# Mutating a minibinder against a RelE/ParE family toxin

The target is a type II toxin-antitoxin system RelE/ParE family toxin from Alteromonadaceae.

Target sequence: MLPIHIQVKAKDDLKKILMHSVEEWGLERAERYYDDLTAGIASIADNPQIGFARDDIKAGYRQLAVEKHAVFYRVTKSKIHIIRILHERMLKSGHL

Starting binder sequence: ELEYKIRVAAARLAGLSPTAIRLYTKFTTFIMAANASHASSSGDDDDDDDDDEEEIEELIMELAAFFLRLLA

Backbone model:
């Protein structure tokens, strides 16, 4: 399995998702969502080709829906790079 | 030093909410997890953002501050 590397922008995306989830739903529901989201991200290592190609955004990019978010990533020979984690309503090319 | 700051923040949260400390710990663990192929290689493009410990510290400390404001 290839290791997962989470880029700094994606780390910030995840922090913001967590904070907004807590404000919107409270701690317990936010924790369940966080667990599901991070498990989905981690599952990319089991099947790096699970997302669909988004070469239209940038060569080599792939996109996977996890819960209410889209995870943008690319696969190299050595690792999986998680580039961004954006809410599904924000899926326009200008948001990357 | 970063691990120390994480432990201090966790200690402050421990008396406020079991769920908050679990979430904080899950986030910090996930972000800090070592990548086996972490390559600060010879100047290629996207791999060097993990070299910025200050940015990671900032994210971790912002989350700690968020929970403390929410719960304190």
């Amino acid at each position: 399995m290839l290791p997962i590397h989470i880029q700094v922008k994606a780390k910030d995306d995840l922090k913001k998702i967590l904070m907004h989830s807590v404000e919107e739903w409270g701690l317990e529901r936010a924790e369940r969502y966080y667990d599901d989201l991070t498990a989905g991200i981690a599952s990319i290592a089991d099947n790096p080709q699970i997302g669909f190609a988004r070469d239209d955004i940038k060569a080599g990019y792939r996109q996977l829906a996890v819960e209410k978010h889209a995870v943008f990533y690319r696969v190299t020979k050595s690792k999986i790079h998680i580039i961004r984690i954006l809410h599904e309503r924000m899926l326009k090319s200008g948001h990357l | 030093e970063l691990e120390y700051k994480i432990r201090v923040a966790a200690a402050r949260l421990a008396g406020l909410s079991p769920t908050a400390i679990r979430l904080y710990t899950k986030f910090t663990t996930f972000i800090m997890a070592a990548n086996a192929s972490h390559a600060s290689s010879s100047g290629d493009d996207d791999d060097d953002d993990d070299d910025d410990e200050e940015e990671i510290e900032e994210l971790i400390m912002e989350l700690a501050a968020f929970f403390l404001r929410l719960l304190a």

Every structure and outcome described here is a computed prediction that no measurement has verified.

## p.Leu23Gln/p.Asn35Gln

Does p.Leu23Gln/p.Asn35Gln raise binding over the starting design? It doesn't; predicted binding falls sharply, so the starting design remains the current lead.

In the binder's second helix, Leu23 nestles against target Leu18, Glu31 and Tyr34, while Asn35 only grazes target His5. The mutant cannot be placed reliably on the target. A polar amide in leucine's largely greasy niche is the likelier cause, though neither mutation is tested alone.

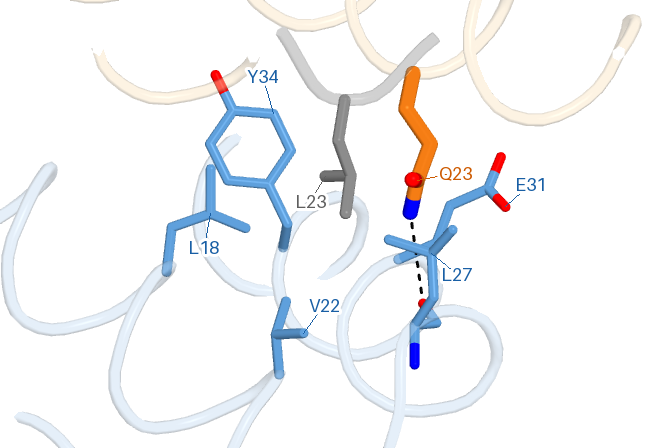
Binder p.Leu23Gln, with the old side chain gray, the new one orange, and target Leu18, Val22, Leu27, Glu31 and Tyr34 blue. These views use one predicted model apiece and draw its polar contacts as dashes; a bond that most other predictions lack is treated as absent in the text.

## p.Lys26Arg/p.Phe30Met

Would the p.Lys26Arg/p.Phe30Met mutant bind more weakly than the current lead, or more strongly? Probably neither; the two are predicted to be roughly equal, and the mutations are not kept.

Arginine preserves the second helix's salt bridges to target Glu31 and Asp35, though not lysine's packing. Methionine still meets target Ile6 and Thr38 but loses Leu14. Conserving positive charge at one site and a long hydrophobic group at the other seems sufficient.

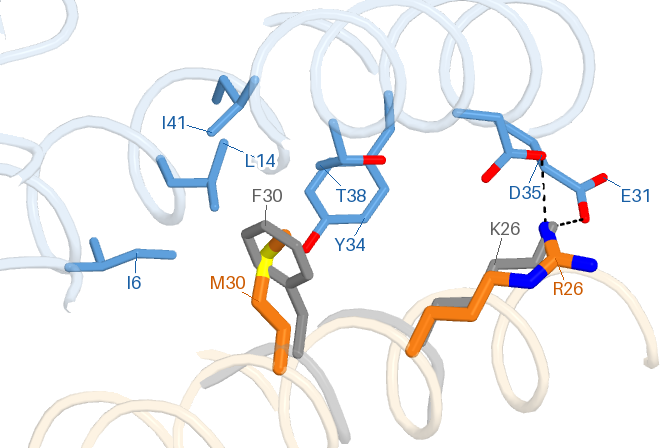
Binder p.Lys26Arg/p.Phe30Met with target Ile6, Leu14, Glu31, Asp35 and Thr38.

## p.Ala20Phe/p.Phe30Val/p.Asp49Ser

How would p.Ala20Phe/p.Phe30Val/p.Asp49Ser change the interaction? It is expected to weaken it, and the mutant is dropped.

Binder Phe30 rests against target Ile6, Leu14 and Thr38, which the shorter valine hardly reaches. Binder Phe20 keeps alanine's contact with target Leu27, but binder Phe67 loses its own, and loop residue 49 gives up its faint contacts. An underfilled space at position 30 is one plausible contributor.

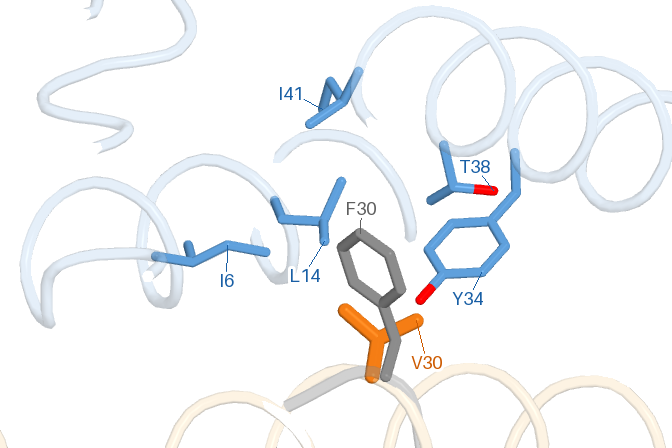
Binder p.Phe30Val with target Ile6, Leu14, Tyr34, Thr38 and Ile41.

## p.Ala20Ser/p.Ile31Thr

Does the p.Ala20Ser/p.Ile31Thr mutant gain or lose affinity? It loses affinity in the prediction, so the current lead stands.

Both mutations add hydroxyls to the binder's second helix. Residue 20 loosens its contact with target Leu27, while residue 31 stays against target Lys11. New packing elsewhere, on target Ile41 and Lys15, evidently fails to compensate. Partly burying a hydroxyl without a hydrogen-bond partner is costly, which may explain the loss.

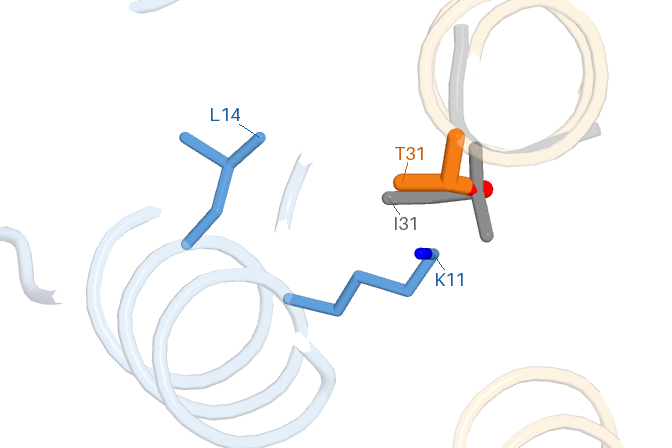
Binder p.Ile31Thr with target Lys11 and Leu14.

## p.Leu23Tyr/p.Phe27Gln/p.Asp49Tyr

Should p.Leu23Tyr/p.Phe27Gln/p.Asp49Tyr be considered a downgrade? Yes, a large predicted downgrade, and it is discarded.

Binder Phe27 lies among target Leu14, Lys15, Leu18 and Tyr34, sharing the last two with binder Leu23; the loop's Asp49 is peripheral. No dependable bound arrangement emerges for the mutant. Glutamine removes a central aromatic ring and tyrosine may crowd position 23, so either could be responsible.

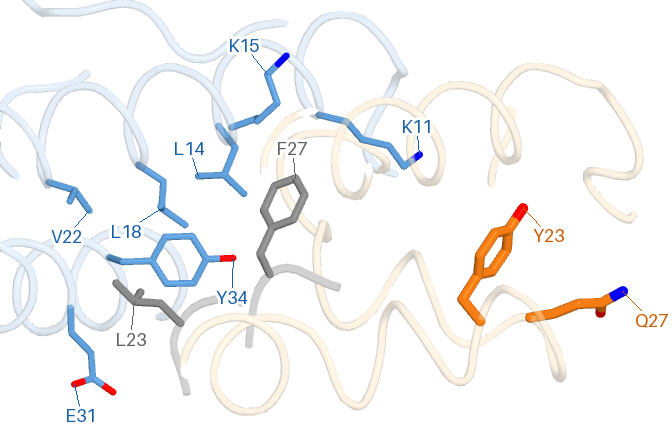
Binder p.Leu23Tyr/p.Phe27Gln, overlaid on the earlier design's pose, with target Leu14, Lys15, Leu18, Glu31 and Tyr34.

## p.Ala11Arg/p.Asp50Leu/p.Phe67Leu

Does p.Ala11Arg/p.Asp50Leu/p.Phe67Leu raise binding? It does, by prediction, and this mutant becomes the current lead.

In the binder's loop, Asp50 trades a hydrogen bond to target His5 and a salt bridge to target Lys11 for leucine packing against His5. Arg11, in the binder's first helix, makes no lasting contact, like the alanine before it. Leu67, in the third, retains only a light touch on target Leu27, while binder Thr19 gains contact with target Glu28. Removing a charge from a very acidic loop may help, but the credit cannot be divided.

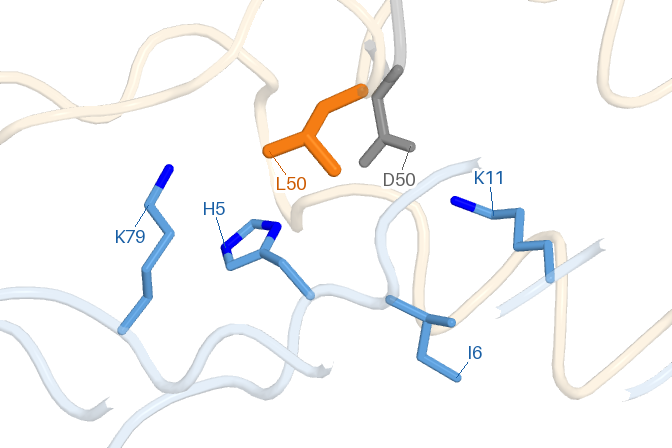
Binder p.Asp50Leu with target His5, Ile6, Lys11 and Lys79.

## p.Thr25Leu/p.Glu62Ser

Would p.Thr25Leu/p.Glu62Ser make binding weaker or stronger? Probably neither; modelled binding is about equal, and the current lead is retained.

Binder residue 25 makes no stable target contact in either form. In the third helix, Ser62 replaces glutamate's salt bridge to target Lys15 with a hydrogen bond, suggesting that a neutral polar partner can serve this lysine.

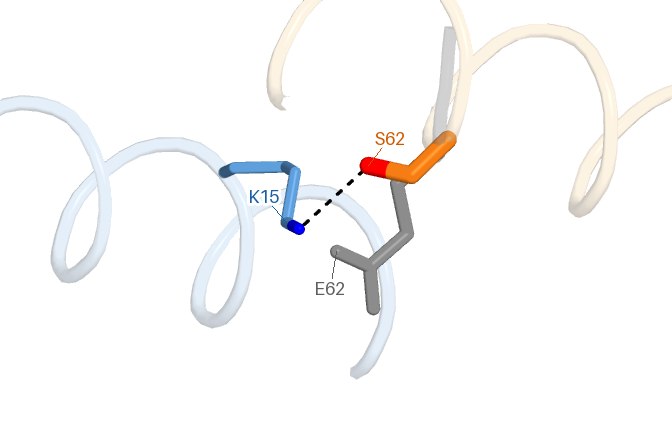
Binder p.Glu62Ser with target Lys15.

## p.Ala20Leu/p.Ser42Asn/p.Leu63Arg

What would p.Ala20Leu/p.Ser42Asn/p.Leu63Arg do to the interaction? It is predicted to weaken it greatly, and none of the mutations is kept.

Leu63, in the binder's third helix, covers target Leu18. Binder Ala20 meets target Leu27, and the loop's Ser42 has no regular partner. The mutant's position on the target is uncertain. A charge beside the hydrophobic center is a reasonable suspect, although extra bulk at position 20 could contribute.

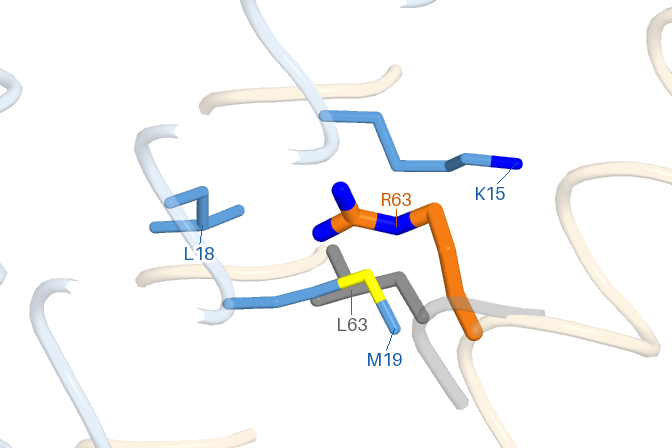
Binder p.Leu63Arg with target Lys15, Leu18 and Met19.

## p.Ser41Gln/p.Asp46Asn/p.Leu67Asn

Does the p.Ser41Gln/p.Asp46Asn/p.Leu67Asn mutant gain affinity or lose it? It loses a great deal of predicted affinity and is set aside.

In the current lead, loop residue Asp46 forms a salt bridge with target Lys79, while binder Ser41 and Leu67 just brush target Lys79 and Leu27, respectively. The mutant yields no trustworthy complex. These modest contacts do not explain so large a loss; asparagine, a poor helix former, might also unsettle the third helix at position 67.

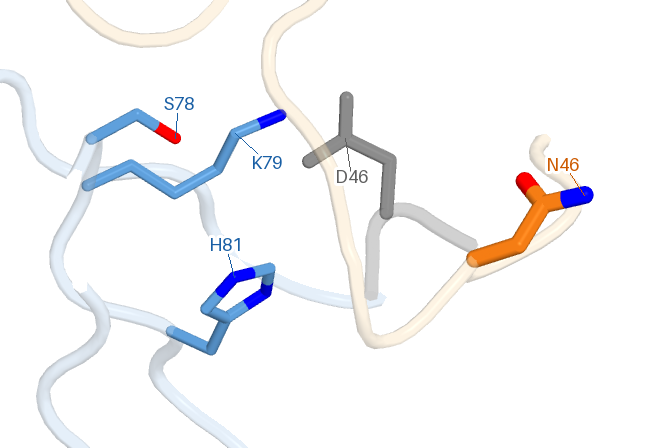
Binder p.Asp46Asn, overlaid on the earlier design's pose, with target Ser78, Lys79 and His81.

## p.Phe30Tyr/p.Glu62Ser

Is p.Phe30Tyr/p.Glu62Ser a downgrade from the current lead? No, it is essentially a lateral move in the prediction, and is not adopted.

Binder Tyr30 keeps phenylalanine's contacts with target Ile6, Leu14 and Thr38, and binder Ser62 again swaps a salt bridge for a hydrogen bond to target Lys15. The ring appears to do the same job with or without a hydroxyl.

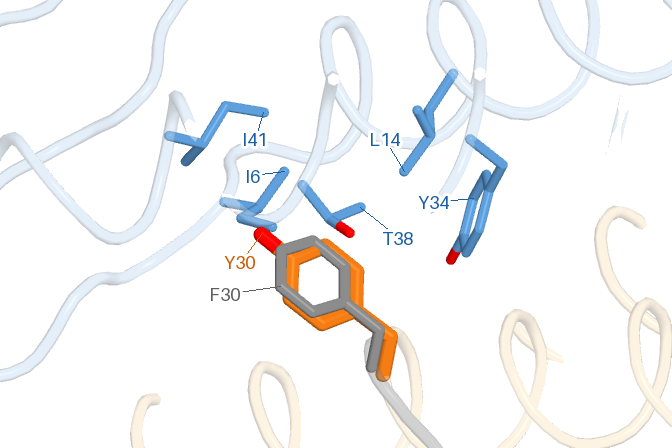
Binder p.Phe30Tyr with target Ile6, Leu14, Tyr34, Thr38 and Ile41.

## p.Asn35Ala/p.Asp46Thr/p.Leu63Glu

Does p.Asn35Ala/p.Asp46Thr/p.Leu63Glu improve binding? It doesn't; computed binding drops steeply, and the current lead stays.

The mutations remove binder side chains that hydrogen-bond to target Lys11, pair with target Lys79 and cover target Leu18, respectively. The new contacts cannot be read with confidence. Both charges at position 63 have now accompanied large losses, suggesting a need for a hydrophobic residue, though other mutations are present each time.

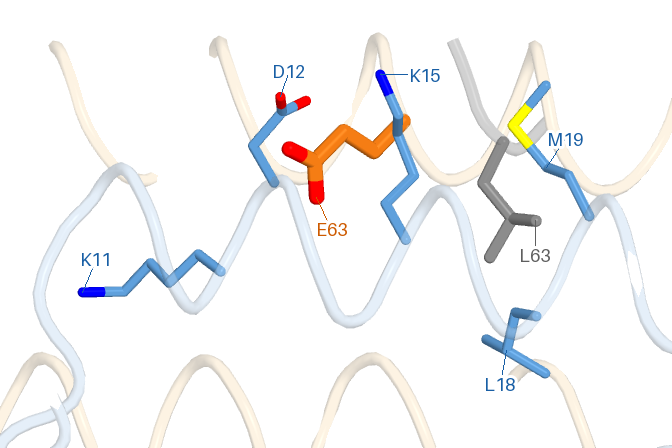
Binder p.Leu63Glu, overlaid on the earlier design's pose, with target Lys15, Leu18 and Met19.

## p.Asp45Ser/p.Glu55Leu

Would the p.Asp45Ser/p.Glu55Leu mutant bind less tightly or more? Probably neither; it is modelled as roughly equal and is not carried forward.

Binder loop residue 45 loses a backbone hydrogen bond to target Arg74, apparently at little cost. In the third helix, Leu55 leans on target Val8 as glutamate does, so that contact seems not to depend on charge.

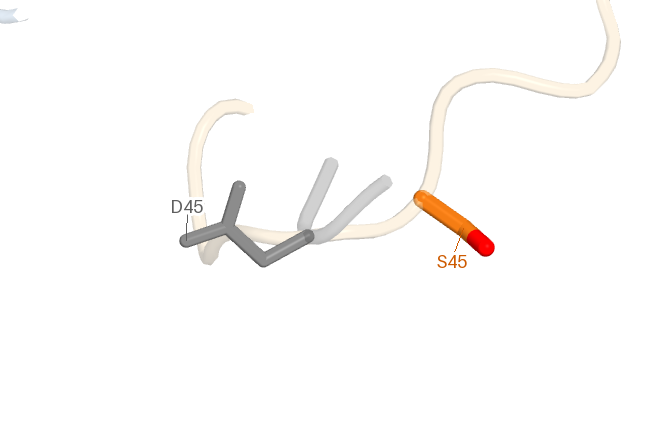
Binder p.Asp45Ser, with the old binder overlaid on the new pose and no target residue near enough to draw.

## p.Phe27Gln/p.Ser41Leu/p.Ile56Tyr

How would p.Phe27Gln/p.Ser41Leu/p.Ile56Tyr affect the interaction? It is expected to weaken it severely, and the mutant is rejected.

Binder Ser41 and Ile56 only skim target Lys79 and Lys11, respectively, whereas binder Phe27 fills the patch around target Leu14, Leu18 and Tyr34. Once again a mutant with Gln27 finds no convincing placement. The missing ring is the common thread, though a bulky Tyr56 could also disturb the binder.

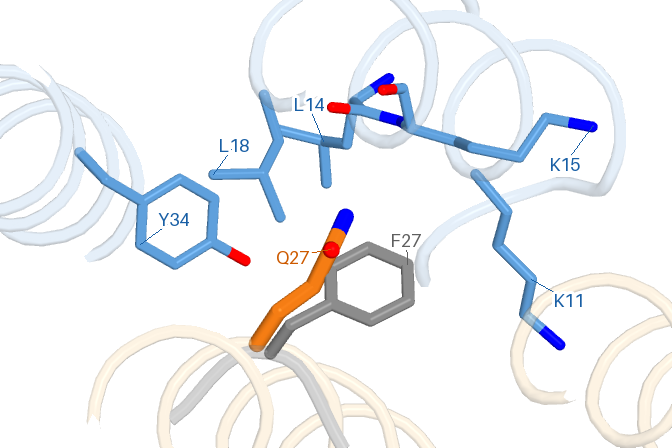
Binder p.Phe27Gln with target Lys11, Leu14, Lys15, Leu18 and Tyr34.

## p.Ser42Gly/p.Leu70Tyr

Does p.Ser42Gly/p.Leu70Tyr bring a gain or a loss of affinity? It brings a predicted gain, and both mutations join the current lead.

Near the end of the binder's third helix, Leu70 scarcely reaches target Val22, but tyrosine lies against both Val22 and Leu27 of the target. Loop residue 42 has no steady partner before or after. Wider coverage of this hydrophobic edge is the natural explanation, although glycine's flexibility may play a part.

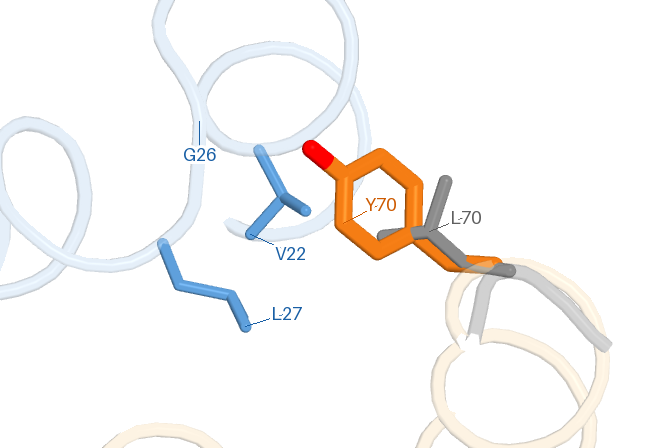
Binder p.Leu70Tyr with target Val22, Gly26 and Leu27.

## p.Glu3Arg/p.Ser37Ala/p.His38Ser

Should p.Glu3Arg/p.Ser37Ala/p.His38Ser count as a downgrade? No, it is computed to be a sideways step, leaving the current lead in place.

Binder residue 3 stays out of the interface, and Ala37 adds a faint touch on target Ile4 to that on Pro3. Binder Ser38 keeps histidine's contact with target His5 and adds hydrogen bonds to it and target Lys79. Binder Asp45 also gains hydrogen bonds to target Thr76 and Ser78. Such bonds may merely replace ones made with water.

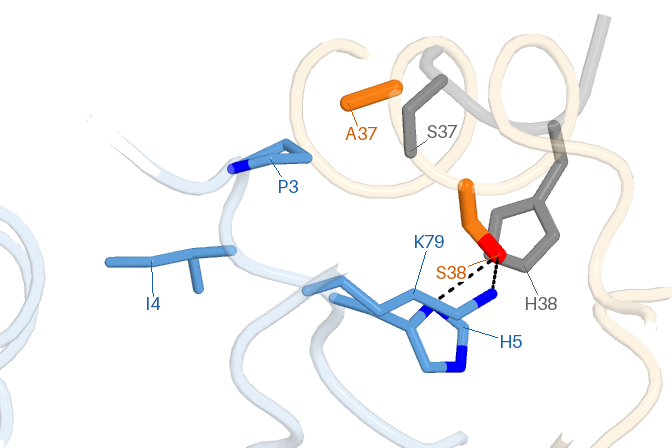
Binder p.Ser37Ala/p.His38Ser with target Pro3, Ile4, His5 and Lys79.

## p.Lys26Gln/p.Asp46Ile/p.Glu62Tyr

Does p.Lys26Gln/p.Asp46Ile/p.Glu62Tyr raise binding? It doesn't; it lowers predicted binding and is not kept.

Binder Gln26 still meets target Tyr34, but offers a hydrogen bond to target Glu31 in place of salt bridges to Glu31 and Asp35. Binder Tyr62 exchanges a salt bridge with target Lys15, and a like-charge approach to Asp12, for packing against Lys15 and Met19. Loop residue 46 loses a glancing contact with target Arg74. Since serine is tolerated at 62, the lost charge at 26 is a stronger suspect, though position 46 may matter too.

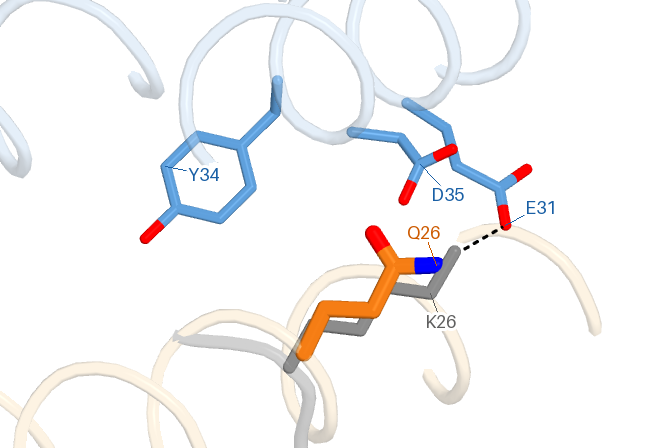
Binder p.Lys26Gln with target Glu31, Tyr34 and Asp35.

## p.Asp44Asn/p.Asp49Pro/p.Glu55Gln

Would p.Asp44Asn/p.Asp49Pro/p.Glu55Gln weaken binding or strengthen it? Most likely neither; the predictions are about level, so the current lead is unchanged.

Binder Asp49 contacts target Gln7 and hydrogen-bonds to the backbone of target Val8, whereas proline merely grazes target His5. Binder residue 44 loses a slight touch on target Ser78, and Gln55 stays against Val8. Elsewhere, binder Ile56 gains packing with target Lys11 as binder Lys26 loses packing with target Asp35. These loop contacts appear dispensable.

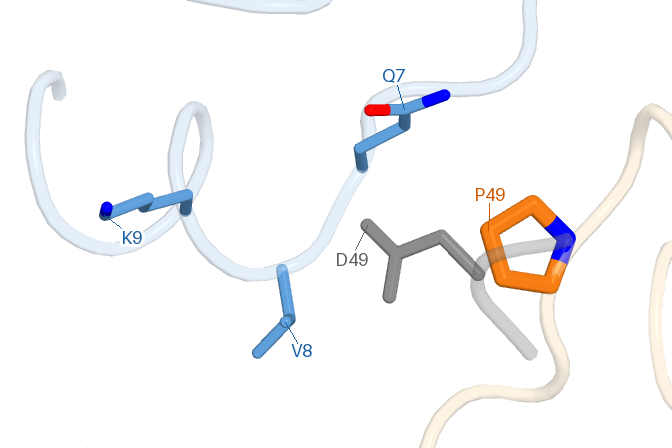
Binder p.Asp49Pro with target Gln7, Val8 and Lys9.

## p.Thr19Ser/p.Asp49Lys

How would p.Thr19Ser/p.Asp49Lys change the interaction? By prediction, it likely wouldn't, and the mutations are not adopted.

Ser19, in the binder's second helix, keeps target Leu27 but loses threonine's contacts with target Glu28 and Glu31. Binder Lys49 lets go of target Gln7 and Val8. Meanwhile, binder Asp45 and Asp48 gain salt bridges to target Arg74 and Lys79, respectively, so the loop may compensate by rearranging.

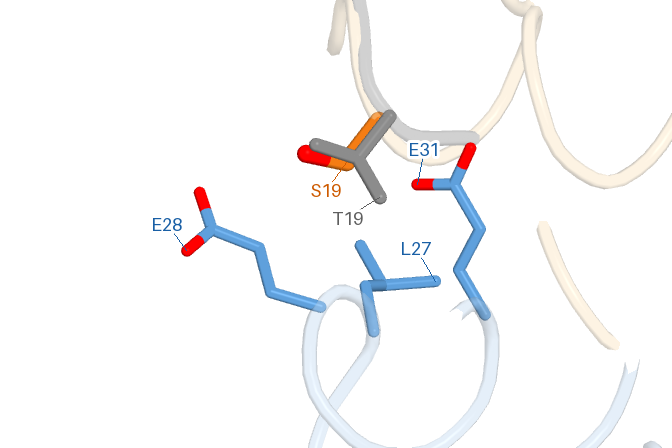
Binder p.Thr19Ser with target Leu27, Glu28 and Glu31.

## The resulting design

The best design overall carries p.Ala11Arg/p.Ser42Gly/p.Asp50Leu/p.Phe67Leu/p.Leu70Tyr. It is predicted to bind better than the starting design, through a confidently modelled interface.

Final binder sequence: ELEYKIRVAARRLAGLSPTAIRLYTKFTTFIMAANASHASSGGDDDDDDLDDEEEIEELIMELAAFLLRYLA

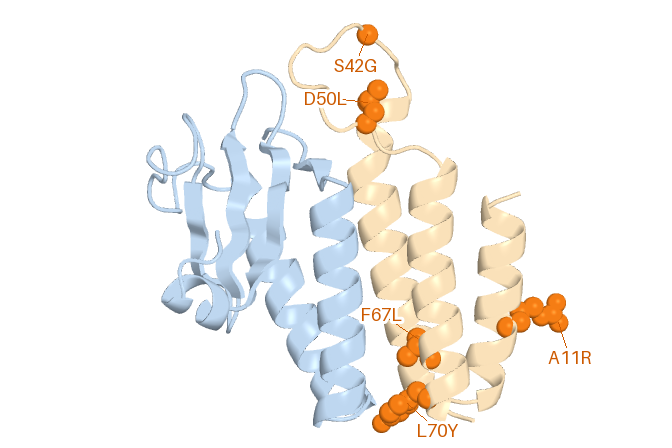
The whole final complex, with the target pale blue, the binder pale orange and side chains that differ from the start as orange spheres.

## What this target wants from a binder

The predictions favor a hydrophobic center, with binder Leu23, Phe27 and Leu63 gathered around target Leu18 and reaching to target Leu14 and Tyr34. Binder position 30 suits a large, mostly nonpolar side chain: phenylalanine, tyrosine or methionine. A positive residue at 26, lysine or arginine, complements target Glu31 and Asp35, and tyrosine at 70 extends coverage over target Val22 and Leu27. Leucine at 50 accompanies a predicted gain, while binder positions 38, 49, 55 and 62 accept some variety.

Because every mutant combines mutations, these assignments remain inferences. The predictions argue for caution in replacing binder Asp46, since every mutant that does so fares worse. They disfavor polar replacements at binder positions 20, 31 and 67, a short side chain at 30, a neutral one at 26 and, above all, polar or charged groups at 23, 27 and 63.